A binder for this site on L-rhamnose mutarotase, from the Terrabacteria group, faces a mixed chemical problem. Helices and a loop present hydrophobic side chains among acidic and basic ones, so the nonpolar surface has to be covered without stranding the charges beside it. Every structure here is computed, and every change in binding is a prediction rather than a measurement.

Target: MKIGLHTRLKPGAEERYEEYHRAVWPEVLEGIRRVGISKYVIFRDGLDLFHFIECDDYDHAIAELARSPLNQKWEAEMAPMTTVAHDFSGKGSDRMSLIFEL

Starting nanobody: EVQLLESGGGEVQPGGSLRLSCAASGFTLSKYSVSWYRQAPGKQREWVSTISLYGTTLYAESVKGRFTISRDNAKNTLYLQMSSLRAEDTAVYYCARYAFIIRLGELKEEEVWGQGTLVTVKP

This is the structural model for those sequences.
Amino acid sequence: MKIGLHTRLKPGAEERYEEYHRAVWPEVLEGIRRVGISKYVIFRDGLDLFHFIECDDYDHAIAELARSPLNQKWEAEMAPMTTVAHDFSGKGSDRMSLIFEL
Amino acid sequence: EVQLLESGGGEVQPGGSLRLSCAASGFTLSKYSVSWYRQAPGKQREWVSTISLYGTTLYAESVKGRFTISRDNAKNTLYLQMSSLRAEDTAVYYCARYAFIIRLGELKEEEVWGQGTLVTVKP
């Protein structure tokens, strides 16, 4: 399944956010793969962040990540940089509609 | 030239301590997440510990409370302080740097590995 997310940075956080993503903790990457996420791409346009995720079961993946102490640490370091964060609650407040696929 | 060089391995008794060093050259250590891995004979390489570019430290469950990762930015050197060593800690220990670089619109994953240093904990 293909998932699109929209999150948003605080003004001035752009460079620091990109620095974190050039040096993602190797165990965060492994945790993402372990929950069944096969692709994860982030695009930035100004303060807006657009995430593309490919996985078999997104609800399962985010439930597992929400319980992961490592993911919680990573998200705690992201939180000061965002005004709209990734929603791990399962409510999908960050989810965008998929309107076309070729 | 980007290089990592491990040192400080040796033989130690159970319960003993060692400090491993990883000297970095060709890049600034504190601008990257850098890690220790280990590989016992006939086993898969296993993650041990990471220090992030902003100083967050992470540990595999098997080494928590016994190993401490640190860095000295002035010496451009990564350390692993190992204590309460056990026979299962016997392995070749490697330091590694990971980075993701976008060039010409393409994502490149760069891995840099040292040659390793042997730690032997006597049975």

Residues are numbered sequentially along each chain, not by an antibody scheme. Each round is compared with the parent sequence, the best design so far, and its substitutions carry forward only if it improves on that parent.

Round 1 combines Y54F, G105N, K108R and E111V, for a predicted loss. In the parent, Y54 of CDR2 lies against target R16 and Y20 and hydrogen-bonds to E19, while the other three positions, in CDR3, make no lasting contact. Phenylalanine lacks the hydroxyl for that bond, but the variant cannot be placed reliably and no single substitution can be blamed.

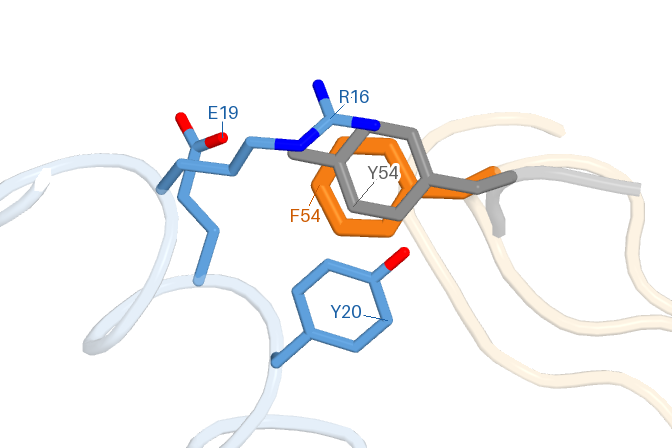
Y54F beside target R16, E19 and Y20, with the old side chain gray, the new one orange and target residues blue. Only one of the repeated predictions is pictured each time, with dashes for its possible hydrogen bonds; a bond that most other predictions lack is treated as absent in the text.

Round 2, Y54V alone, scores below the parent sequence. Its binding geometry is uncertain, but valine has neither ring nor hydroxyl and is probably too short to replace tyrosine against target R16, E19 and Y20.

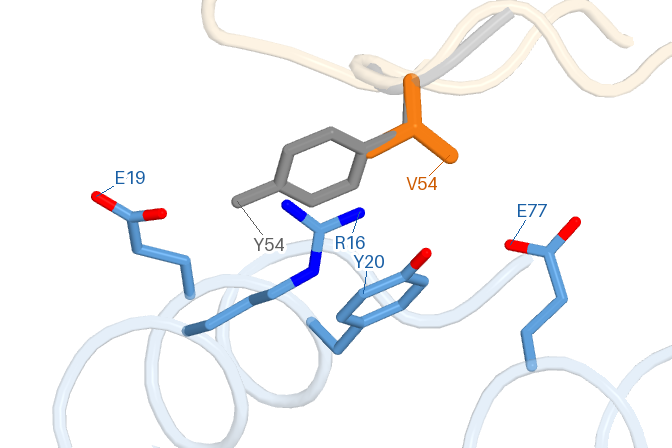
Y54V laid onto the parent's pose, near target R16, E19, Y20 and E77.

In round 3, S52G, Y54F, F100I and G105N leave predicted binding about level. G52 only grazes target W25, and F54 keeps R16 and Y20 but loses the bond to E19. In CDR3, I100 retains the packing and backbone hydrogen bond with target R22 while giving up V24 and L29. A new contact between binder T56 and target K73 may compensate.

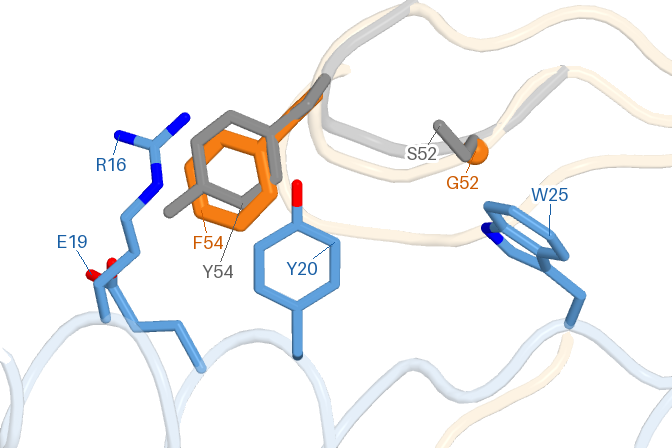
Y54F and S52G with target R16, E19, Y20 and W25.

Round 4, with S33L, L53W, L58W and Y98L, is expected to give a weaker binder. The parent's S33, in CDR1, hydrogen-bonds to the backbone of target A23. Its L53 meets target E19 and A23, L58 covers W25 and L70, and Y98 rests on P26. Three larger side chains may crowd this surface, though there is no dependable model to confirm it.

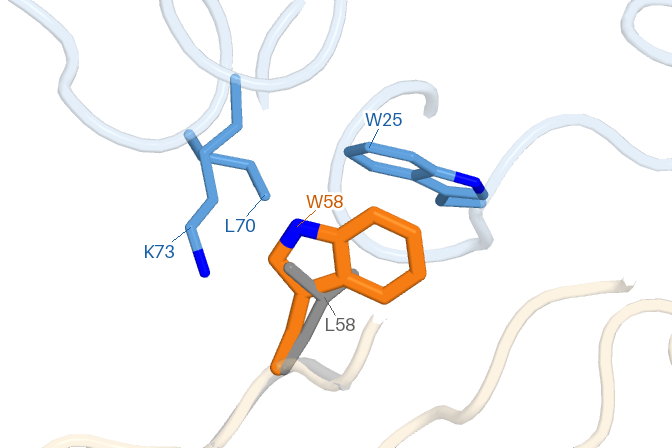
L58W laid onto the parent's pose, near target W25, L70 and K73.

Round 5 makes Y98F, a predicted gain that is carried forward. Either ring at this CDR3 position rests on target P26, so the contacts do not explain the difference. Possibly the hydroxyl costs something to desolvate beside a nonpolar proline.

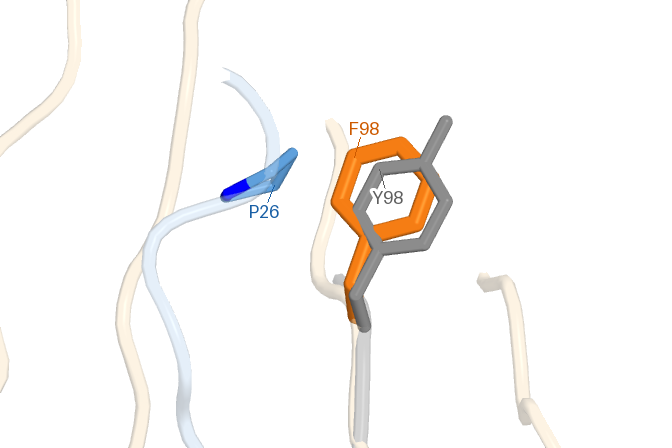
Y98F beside target P26.

Round 6 brings S33T, L53I, F100I and R103T, which are predicted to diminish binding. The first three put beta-branched side chains at positions touching the target between E19 and L29, while R103 has no steady partner. With no trustworthy pose, the cause stays open.

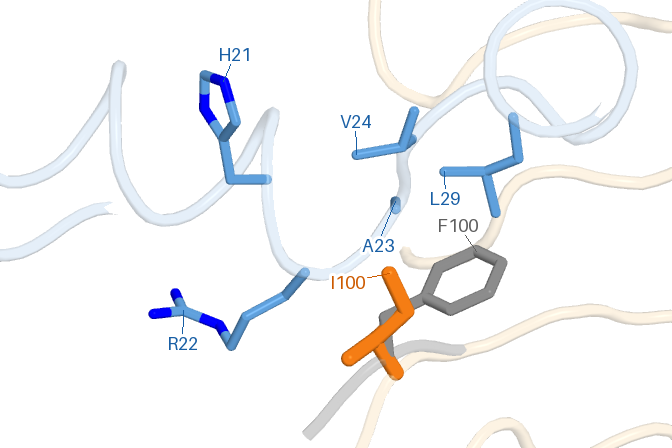
F100I with target H21, R22, A23, V24 and L29.

Round 7 joins S33T and F100I with L104R and E111T, and scores above the parent, so all four stay. T33 preserves the hydrogen bond to the backbone of target A23. I100 holds target R22 and V24, with its backbone bond intact, and binder F98 picks up the L29 contact that I100 drops. Positions 104 and 111 have no steady contact before or after, and the credit belongs to the set.

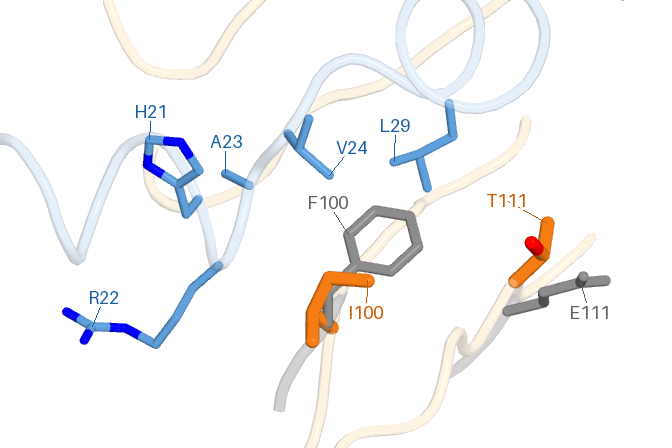
F100I and E111T with target H21, R22, A23, V24 and L29.

In round 8, S52L, Y54F, T56V and E109D produce a large predicted loss. The parent's Y54 and T56 hydrogen-bond to target E19 and E77, and its E109 now forms a salt bridge with target R33. Removing both hydroxyls and shortening the acid could disrupt these links, while L52 may crowd target W25. The modelled complex is too uncertain to tell.

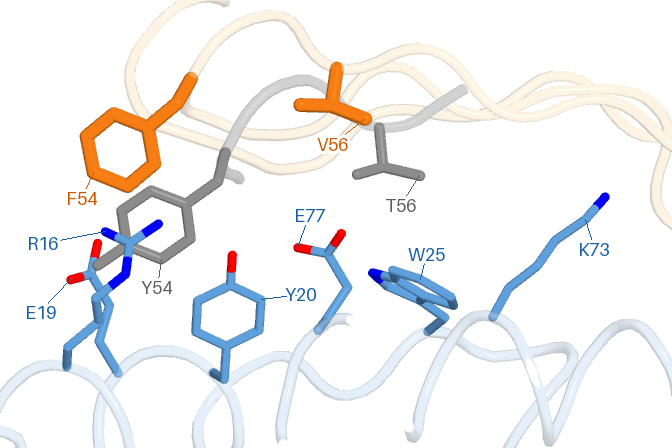
Y54F and T56V with target R16, E19, Y20, W25, K73 and E77.

Round 9, T33M alone, scores far below the parent sequence. No reliable pose emerges, but methionine lacks the hydroxyl suited to the backbone of target A23 and is probably too long for the space beside that loop.

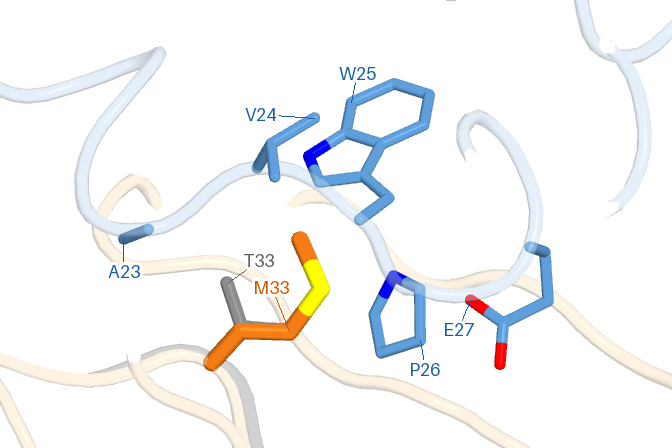
T33M laid onto the parent's pose, along target A23 to E27.

Round 10 isolates S52G, with essentially no predicted change, and serine stays. Glycine gives up most of the contact with target W25, which binder T33 now touches, and binder T56 loses target K73. The serine side chain appears dispensable.

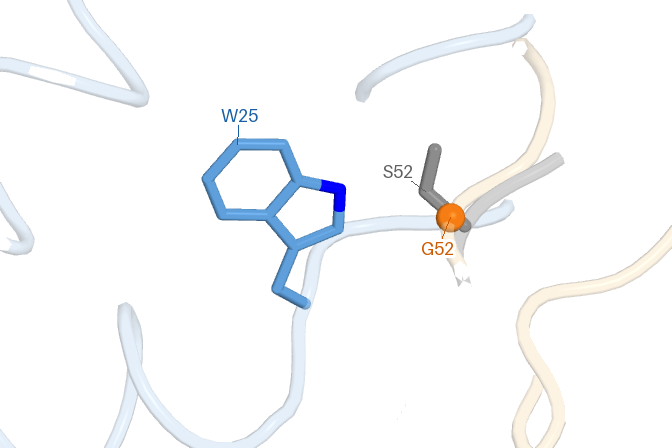
S52G beside target W25.

With T56E, L58Y, F98W and A99D, round 11 is expected to yield a much weaker binder. E56 puts an acid where threonine bonded to target E77, inviting repulsion. Y58 and W98 add bulk where the parent already fits against target W25, L70, P26 and L29, and D99 adds charge near R22. These remain suspects, since the variant has no well-defined pose.

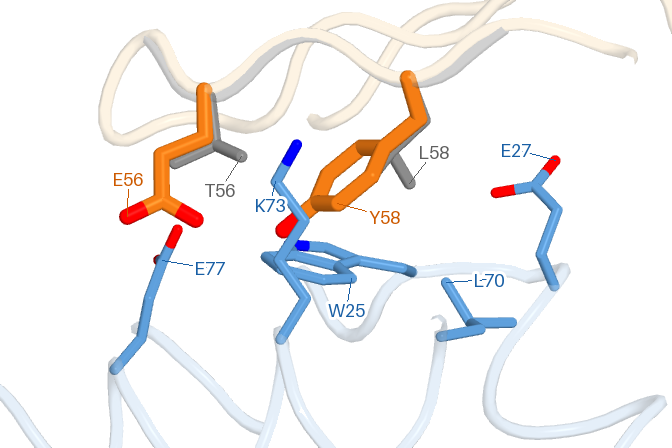
L58Y and T56E laid onto the parent's pose, near target W25, E27, L70, K73 and E77.

In round 12, R103T and L107A are predicted to boost binding, and both enter the parent sequence. Neither CDR3 position steadily touches the target before or after, so the contacts offer no explanation. An effect on the loop's conformation is possible.

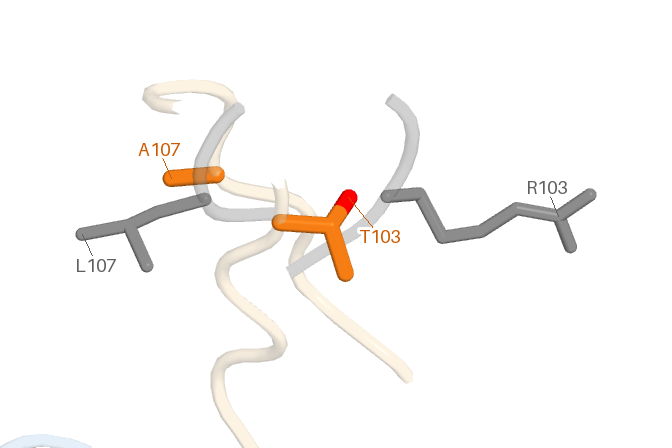
R103T and L107A, with the old binder laid onto the new pose and no target residue close enough to draw.

Round 13 combines S52G, L53I, A99Q and K108R for a predicted gain, and all are kept. I53 sits on target E19 and A23 as leucine did, G52 and Q99 only brush W25 and R22, and R108 has no steady partner. Elsewhere, binder T33 gains target W25 and binder E109 gains L29, which may help. Every substitution from round 6 is now in the parent, suggesting that their effects depend on the surrounding sequence.

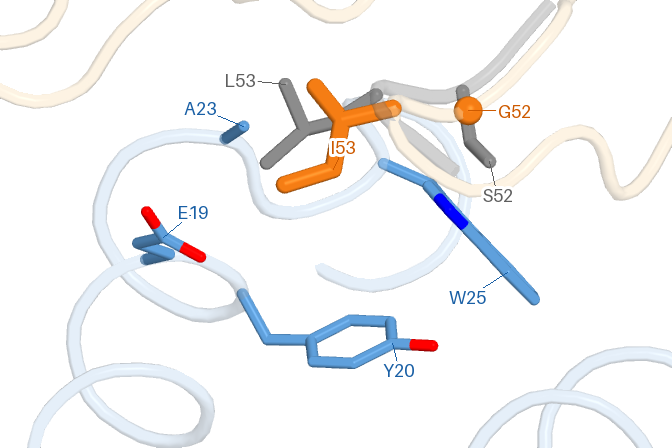
L53I and S52G with target E19, Y20, A23 and W25.

Round 14 pairs Y54H with I100Y and scores far below the parent. H54 keeps tyrosine's contacts, including the bond to target E19. Y100 still holds target R22 but trades V24 for L29, which binder E109 no longer touches. The larger ring may displace E109, though these modest shifts hardly explain so large a drop.

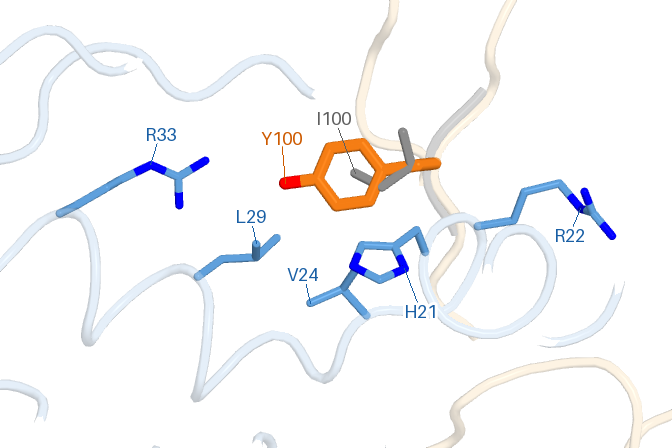
I100Y with target H21, R22, V24, L29 and R33.

Y54H and F98Y, in round 15, give a predicted loss. H54 stays against target R16 and Y20 but here lacks the bond to E19. Y98 adds target V24 to P26 and L29, while binder E109 again loses L29. Either substitution could contribute, and round 5 likewise favors phenylalanine at 98.

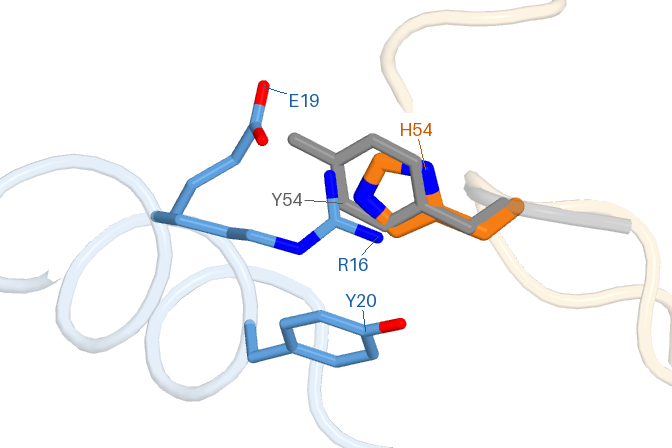
Y54H with target R16, E19 and Y20.

Round 16, Y54K alone, is predicted to diminish binding. Lysine still touches target Y20 but loses the bond to E19 and brings a positive charge close to R16, a likely source of repulsion. New contacts from binder I53 to target Y20 and from F98 to target V24 do not make up the difference.

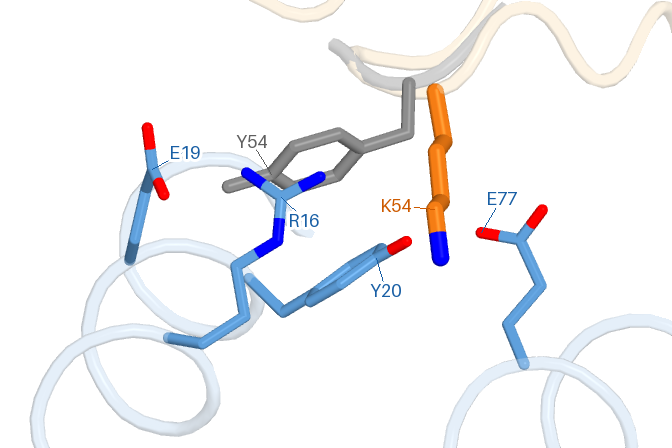
Y54K with target R16, E19, Y20 and E77.

The best design comes from round 13 and is expected to be a far stronger binder than the start: EVQLLESGGGEVQPGGSLRLSCAASGFTLSKYTVSWYRQAPGKQREWVSTIGIYGTTLYAESVKGRFTISRDNAKNTLYLQMSSLRAEDTAVYYCARFQIIITRGEAREETVWGQGTLVTVKP

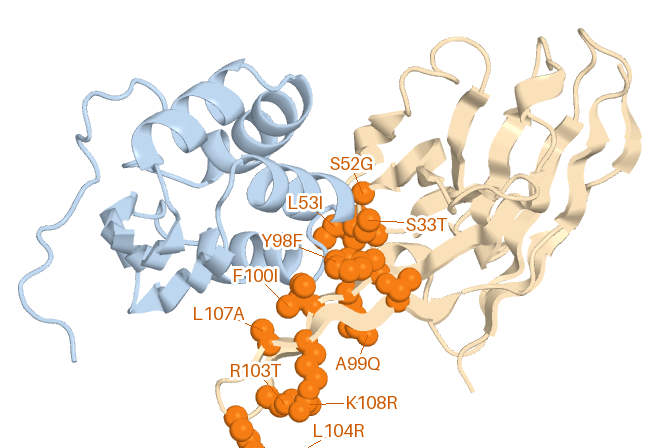
The final complex, with the target pale blue, the binder pale orange and side chains that differ from the start as orange spheres.

The predictions favor a binder that covers the target's A23 to P26 stretch and nearby leucines with moderately sized hydrophobic side chains: isoleucine or leucine at 53, leucine at 58, phenylalanine at 98 and isoleucine at 100, whose backbone pairs with target R22. Around these they favor small hydroxyl residues at 33 and 56, for target A23 and E77, and tyrosine at 54, whose ring meets R16 and Y20 while its hydroxyl reaches E19. Binder E109 pairs with target R33, framework W47 and CDR2 T50 hydrogen-bond to target E27, and the backbone of T57 bonds to target K73. Position 52 accepts serine or glycine.

The clearest things to avoid are methionine at 33 and valine or lysine at 54, each a predicted loss on its own. Larger aromatics at 53, 58 and 98, tyrosine at 100, histidine at 54 and an acid facing target E77 also look unfavorable, although that evidence comes only from combined substitutions.